A tyrosine on a strand of the target, an SRPBCC family protein from Aquimarina algiphila, offers an aromatic surface amid lysines and acidic residues. The starting antibody Fv reaches it with all three heavy-chain loops. Every structure here is modelled, and every effect comes from a computed assessment of the interface, not from a measurement.

Target: MISIKQTFYLDHNIKDVYEFVNDPVNEVSWVSSVKKVEQMVDDQLRLQYDFLGRKETFVMQISTEAFHLRNYKSVEGAFPMKGQQSFESIKNGKATKFDWYFEMDPGKYFGLIPLMIIKKATEKVMKKDGTNLNKLISQSMMSV

Starting Fv: VH: QVQLQESGPGLVKPSQTLSLTCTVSAYDSNRFHFLNWIRQHPGKGLEWIGYIGDLGSANYNPSLKSRVTISRDTSKNQFSLKLSSVTAADTAVYYCARGLTISRLDSWGQGTTLTVSS VL: DIQMTQSPSSLSASVGDRVTITCRASQNVGYYLAWYQQKPGKVPKPLIYSISNLESGVPSRFSGSGSGTDFTLTISSLQPEDVATYFCHQSYDNSYTFGAGTKLELK

Structure prediction before any mutation:
Amino acid sequence: MISIKQTFYLDHNIKDVYEFVNDPVNEVSWVSSVKKVEQMVDDQLRLQYDFLGRKETFVMQISTEAFHLRNYKSVEGAFPMKGQQSFESIKNGKATKFDWYFEMDPGKYFGLIPLMIIKKATEKVMKKDGTNLNKLISQSMMSV
Amino acid sequence: QVQLQESGPGLVKPSQTLSLTCTVSAYDSNRFHFLNWIRQHPGKGLEWIGYIGDLGSANYNPSLKSRVTISRDTSKNQFSLKLSSVTAADTAVYYCARGLTISRLDSWGQGTTLTVSS
Amino acid sequence: DIQMTQSPSSLSASVGDRVTITCRASQNVGYYLAWYQQKPGKVPKPLIYSISNLESGVPSRFSGSGSGTDFTLTISSLQPEDVATYFCHQSYDNSYTFGAGTKLELK
């Protein structure tokens, strides 16, 4: 069992952050382990992950409270995973506190690799992805 | 509206294991439920014991970590606390509480008193 | 382990007074600072989250402020129903900590 909690302070209002993160088109651009996204019916996404040389397809059920929470859970895939992205307005509406919580129960999926090694690698990737959000959101606004 | 109810033995002898259960009503499997145990010693403040996430990842107060286990039974919408090797210092009101986010404790049970006495 | 130091430990004030309760964290907790209210004989109830955001149904006379390590709960005009013990709470790390509480009484 692995759990990760990370916080990012983003220099964008909550609407811009929430809409960027919640748009399936953007999943491939900011979540580096996700290589392909297909939007399905009933608020589900089919995601192709590539992490540590392992490729897996997951189907995620998405549940949101607009501008506040984006919850996701695997309904198909190699092992259970579940996460929460939460959004809070700070600095009088000029910035966003973005919290990313993630759990996975990989069992023996990673074989002989200790789960603490997998956790640290996952933490590093998530930290990089979330840190890049500031820039990616700014870039998306410029190209429109 | 989630509701939480603690249940337990009320009285435990020193050196035994305390075991408490919290039943969670109105559980929504599409939301996150960060399920916490908190205790309040007589006439004193609140002490966080730990939480468990939806897939069973537990996080504990470092001062209690060697004696504490929090677990879930999703088939019964329950989670439990086990605290080993209890002493009189573990006498407290024990609360379960739910956070929709990791940073908030938005719903609390009524609490159950646990006394450690010989 | 992040320690939360509240002051004062107890306080008496009159109806209409401005009340200030402080909380100091042993290290920077970012926006992971909350306040809880526990009225006599009742369970704790959320009051403020993320330093300054009021929970639903909390009267506007309550406010939270601060940053980094130093935080303040303010009641702009004390009412009789505000008699309670107030706890700050940090959730920055996997080591969640409450302050020892501030008991607020009427004069």

HC and LC mark heavy- and light-chain residues, numbered sequentially along each chain. Unmarked residues, such as that tyrosine, Tyr101, belong to the target.

## Round 1: HC 31 and 57

With HC Arg31→Ile and HC Ser57→Ile, computed binding drops sharply. HC Arg31, in CDR-H1, loses its salt bridge to Glu65, and HC Ser57, in CDR-H2, its hydrogen bond to Ser3. The isoleucines touch Asn71 and the target's N-terminus respectively, apparently a poor trade. The starting design stays.

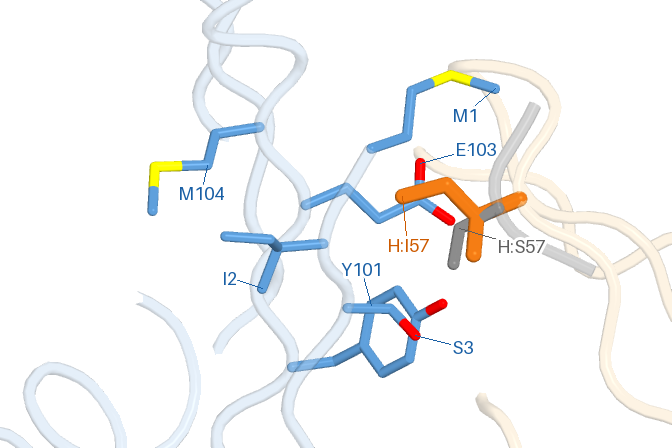
HC Ser57→Ile near Met1, Ser3 and Glu103, with the old side chain gray, the new one orange and target residues blue. Here and below, any dashes link polar atoms that lie close in one sampled model; the text follows the consensus of the predictions, so the two can differ.

## Round 2: HC 32

HC Phe32→Ile raises predicted affinity. Isoleucine keeps contact with Lys82, Gly83 and Tyr101, gives up Gln84 and Glu103, and gains a backbone hydrogen bond to Asn71. The smaller hydrophobic side chain may let CDR-H1 settle differently. This becomes the best design so far.

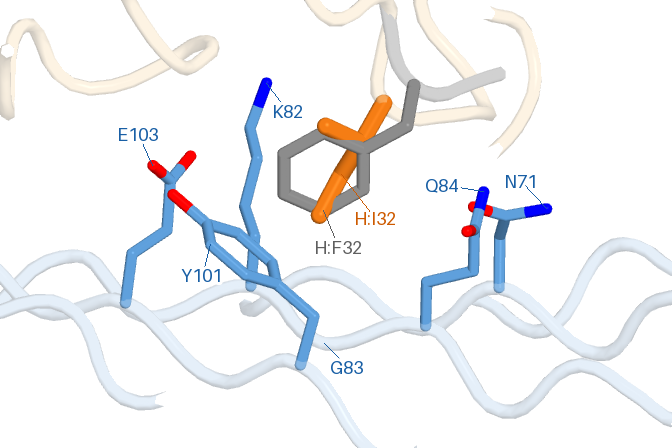
HC Phe32→Ile among Asn71, Lys82, Gly83 and Tyr101.

## Round 3: LC 32

LC Tyr32→Trp is predicted to be very harmful and is discarded. The CDR-L1 tyrosine lies against Lys5 and Lys97 and hydrogen-bonds to Thr7 and Asp99. Tryptophan is larger and lacks the hydroxyl, but the variant has no reliable pose, leaving the cause uncertain.

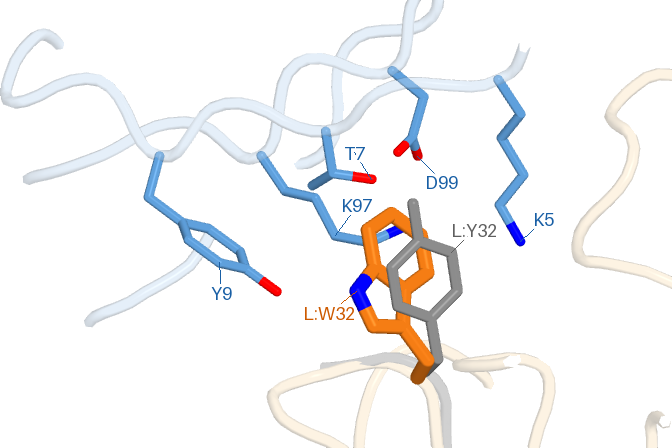
LC Tyr32→Trp, overlaid on the earlier pose near Thr7, Lys97 and Asp99.

## Round 4: HC 55 and LC 32

Together, HC Leu55→Phe and LC Tyr32→Trp underperform badly in silico. HC Leu55, in CDR-H2, nestles among Met1, Pro80, Met81, Lys82, Glu103 and Met104. The variant docks differently, with phenylalanine by Tyr101 and tryptophan by Pro80. Since tryptophan alone was already costly, phenylalanine's share is unknown. Neither is kept.

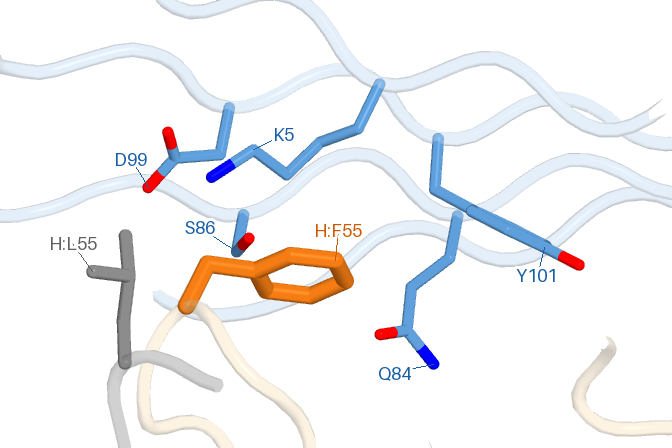
HC Leu55→Phe near Lys5, Asp99 and Tyr101, with the old binder overlaid on the new pose.

## Round 5: HC 32, 51, 55 and LC 31

Predicted affinity falls with HC Ile32→Val, HC Tyr51→Gln, HC Leu55→Met and LC Tyr31→Trp. Valine no longer reaches Lys82 or Gly83, and tryptophan loses a backbone hydrogen bond to Tyr9. Methionine preserves leucine's contacts, while HC 51 has no consistent partner either way. The losses may explain the decline, and the set is dropped.

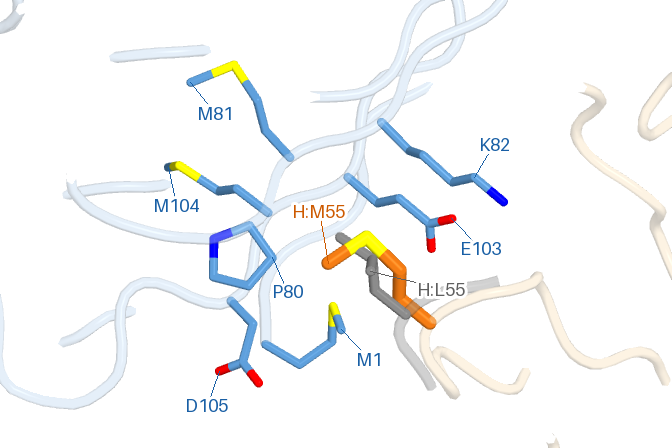
HC Leu55→Met among Met1, Pro80, Lys82 and Met104.

## Round 6: HC 32, 57 and LC 30, 91

HC Ile32→Ser, HC Ser57→Asp, LC Gly30→Ile and LC Ser91→Tyr send computed binding far down. No dependable pose emerges. Serine removes hydrophobic bulk beside Tyr101, aspartate brings negative charge near Glu103, and tyrosine could crowd the backbone bond from LC 91 to Lys5. These explanations remain guesses, and nothing carries forward.

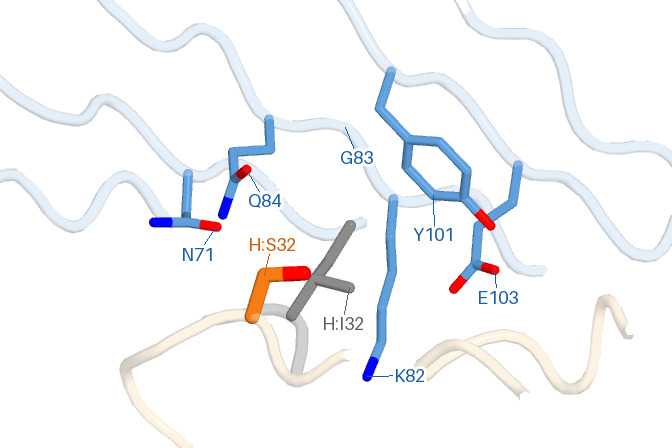
HC Ile32→Ser, overlaid on the earlier pose near Lys82, Gly83 and Tyr101.

## Round 7: HC 51 and 53

The pair HC Tyr51→Asp and HC Gly53→Pro leaves predicted affinity about level. HC 51 still has no steady partner, and HC 53 only grazes Tyr101 and Glu103, which may explain the tolerance. The round 2 design remains the best so far.

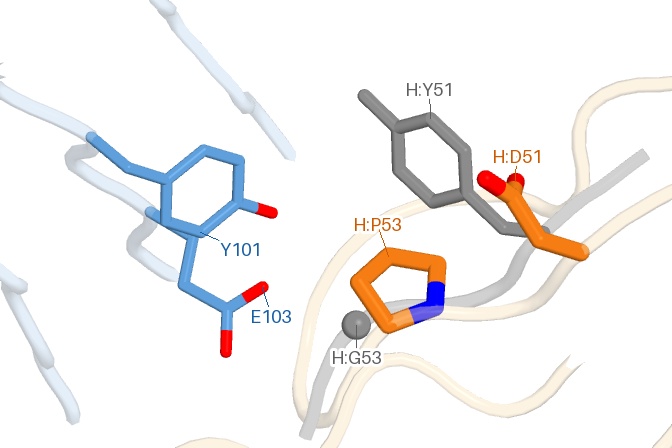
HC Gly53→Pro and HC Tyr51→Asp, shown with Tyr101 and Glu103.

## Round 8: HC 31, 32, 100 and LC 31

A variant carrying HC Arg31→Glu, HC Ile32→Asn, HC Leu100→Phe and LC Tyr31→Asp underperforms severely in silico and is set aside. Its pose is unresolved. Glutamate would plausibly repel Glu65, asparagine and aspartate replace side chains that pack on Tyr101 and Tyr9, and phenylalanine adds bulk beside Leu69.

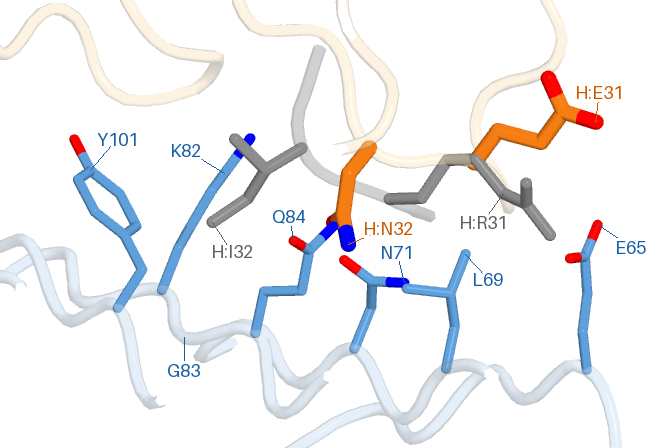
HC Ile32→Asn and HC Arg31→Glu, overlaid on the earlier pose near Glu65, Asn71 and Tyr101.

## Round 9: HC 31 and LC 30

Computed binding goes up with HC Arg31→Tyr and LC Gly30→Ile. Tyrosine gives up the Glu65 salt bridge but spreads across Ser63, Thr64, Glu65, Leu69 and Asn71, hydrogen-bonding to the Thr64 backbone. Elsewhere, HC Arg104 gains a salt bridge to Glu88. LC Ile30 makes no lasting contact, so the ring is the likelier contributor, though neither change is tested alone. Both carry forward.

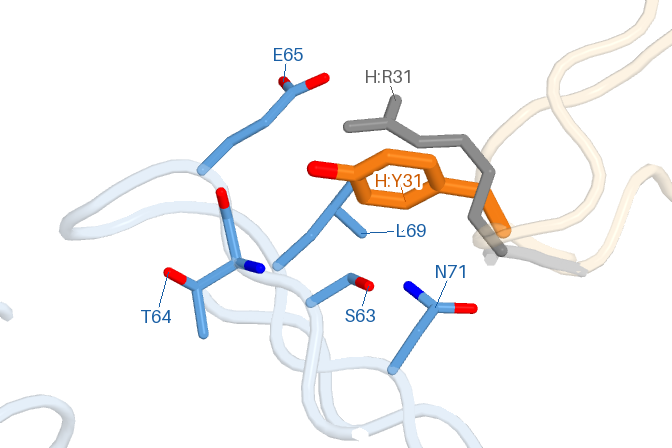
HC Arg31→Tyr against Ser63, Thr64, Glu65, Leu69 and Asn71.

## Round 10: HC 32, 104 and LC 53, 94

The combination of HC Ile32→Met, HC Arg104→His, LC Asn53→Thr and LC Asn94→Ser is predicted to be harmful. Methionine touches more residues than isoleucine, but histidine loses the Glu88 salt bridge and threonine the hydrogen bond to the Ser89 backbone. LC 94 is peripheral. The polar losses may outweigh the added packing, and the round 9 design stands.

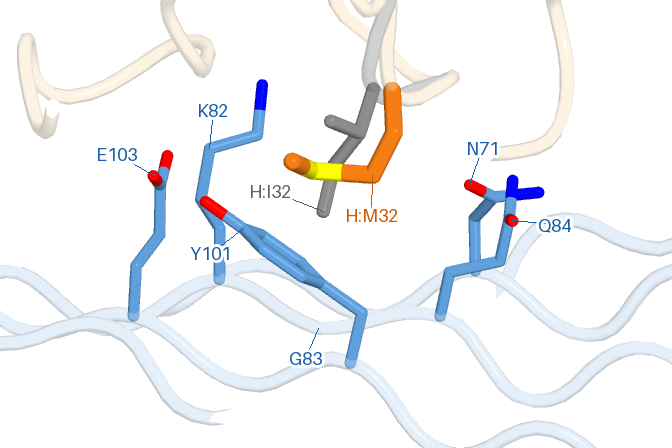
HC Ile32→Met beside Lys82, Gln84, Tyr101 and Glu103.

## Round 11: HC 55, 101 and LC 31, 94

Predicted affinity falls steeply with HC Leu55→Ile, HC Thr101→Leu, LC Tyr31→Glu and LC Asn94→Ala, and no trustworthy pose remains. Glutamate removes the ring lying on Tyr9 and Ile90. Isoleucine, branching nearer the backbone, may fit poorly by Pro80, and leucine enlarges a CDR-H3 residue touching Leu69 and Ser86. Blame cannot be divided, and all are discarded.

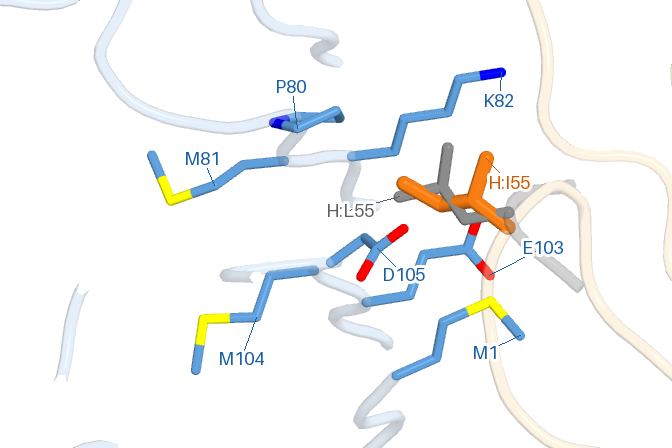
HC Leu55→Ile, shown with Pro80, Lys82, Glu103 and Met104.

## Round 12: HC 101 and LC 96

HC Thr101→Ser with LC Tyr96→Trp is predicted to be harmless, without being helpful. Serine loosens the packing on Leu69 and Ser86, and tryptophan loses a hydrogen bond to Lys5. New contacts between LC Ile30 and Tyr9 may compensate. Neither change is adopted.

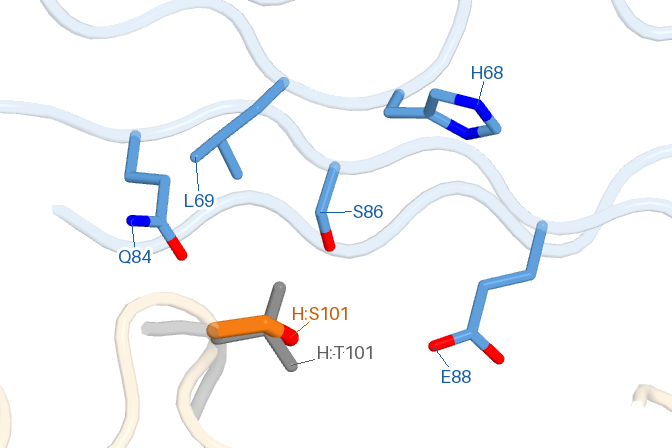
HC Thr101→Ser near Leu69, Gln84 and Ser86.

## Round 13: LC 32

On the round 9 design, LC Tyr32→Trp leaves computed binding essentially unchanged and is not kept. Tryptophan retains the packing on Thr7, Lys97 and Asp99, while its hydrogen bond goes to Tyr9 instead of Asp99. The contrast with round 3 shows that an effect can depend on the surrounding sequence, though the contacts do not establish why.

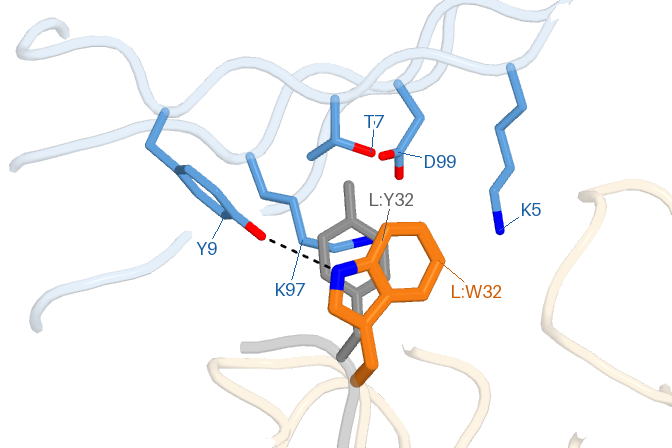
LC Tyr32→Trp among Thr7, Tyr9, Lys97 and Asp99.

## Round 14: HC 101 and LC 32

Pairing HC Thr101→Ser with LC Tyr32→Trp roughly matches the best design so far in silico. Serine only brushes the target, and tryptophan again hydrogen-bonds to Tyr9. As in the previous two rounds, the Glu88 salt bridge disappears without an evident net cost. The round 9 design stays.

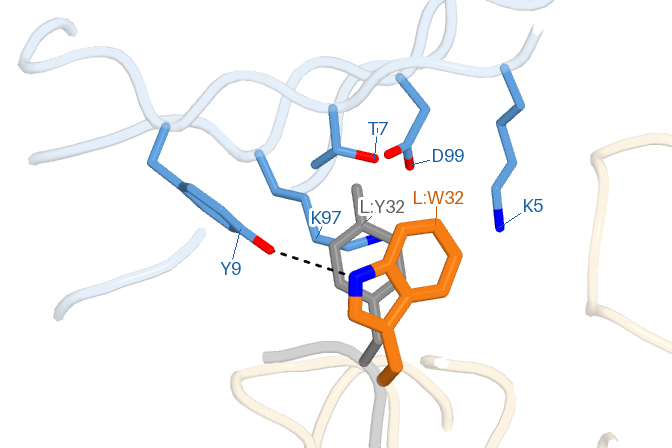
LC Tyr32→Trp beside Lys5, Thr7, Tyr9, Lys97 and Asp99.

## Round 15: HC 56, 102 and LC 50, 93

With HC Gly56→Glu, HC Ile102→Ser, LC Ser50→Asn and LC Asp93→Gln, computed binding goes down markedly. Serine hydrogen-bonds to Lys5 but abandons Tyr101, and LC Asn53 loses its bond to Ser89. Glutamate gains contact with Met1, asparagine adds a bond to Lys97, and glutamine has no regular partner. Lost hydrophobic cover on Tyr101 is one plausible cause. The set is dropped.

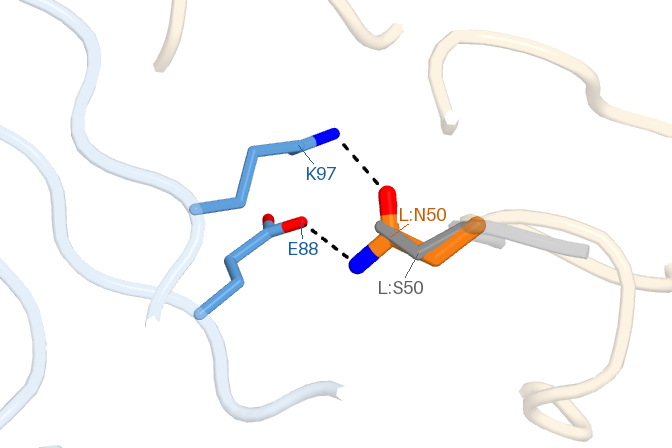
LC Ser50→Asn beside Glu88 and Lys97.

## Round 16: HC 31, 102 and LC 32, 93

HC Tyr31→Phe, HC Ile102→Leu, LC Tyr32→Trp and LC Asp93→Ser together outperform the best design so far in silico. Phenylalanine covers the same patch as tyrosine, suggesting the hydroxyl is dispensable. Leucine keeps Lys5 and Tyr101, tryptophan bonds to Tyr9, and LC 93 stays marginal. HC Ser103 gains a hydrogen bond to Glu88. No single change can be credited, and all four are kept.

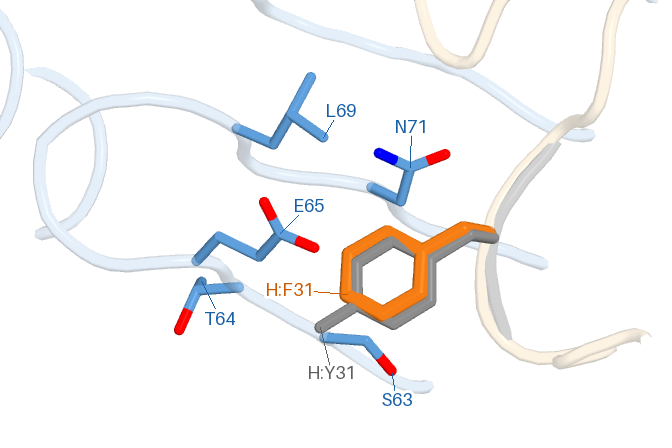
HC Tyr31→Phe against Ser63, Thr64, Glu65, Leu69 and Asn71.

## What the predictions favor

The round 16 design is the best overall, with a confidently modelled interface and much higher predicted affinity than the start. It carries HC Phe31, HC Ile32, HC Leu102, LC Ile30, LC Trp32 and LC Ser93.

Final Fv: VH: QVQLQESGPGLVKPSQTLSLTCTVSAYDSNFIHFLNWIRQHPGKGLEWIGYIGDLGSANYNPSLKSRVTISRDTSKNQFSLKLSSVTAADTAVYYCARGLTLSRLDSWGQGTTLTVSS VL: DIQMTQSPSSLSASVGDRVTITCRASQNVIYWLAWYQQKPGKVPKPLIYSISNLESGVPSRFSGSGSGTDFTLTISSLQPEDVATYFCHQSYSNSYTFGAGTKLELK

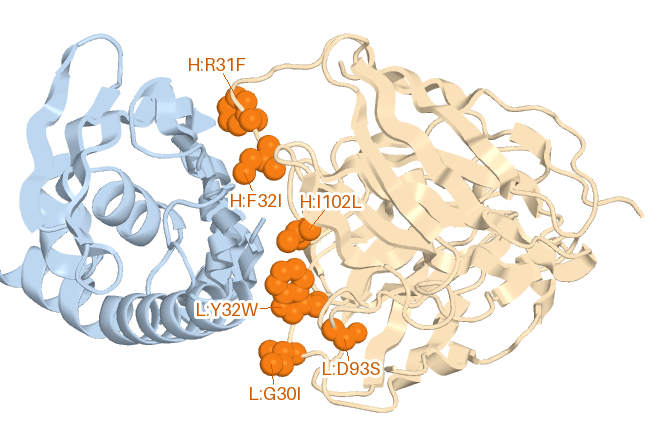
The final complex, with the target pale blue, the binder pale orange and side chains differing from the start as orange spheres.

The predictions favor hydrophobic cover around Tyr101, from isoleucine at HC 32, the unchanged HC Phe34, and leucine or isoleucine at HC 102. They favor an aromatic ring at HC 31 across the patch from Ser63 to Asn71, leucine at HC 55 by Pro80 and Met104, and tyrosine at LC 31 against Tyr9 and Ile90. LC 32 takes tyrosine or, in the later designs, tryptophan.

Polar partners complete the modelled interface: HC Asp54 for Lys82, HC Ser57 for Ser3, and HC Ser103, HC Arg104 and LC Ser50 for Glu88. The patterns to avoid are polar residues at HC 32 or HC 102, acidic residues at position 31 of either chain, and replacements for HC Leu55 or HC Ser57. Each appears only in combinations predicted to bind worse, so these cautions are inferences.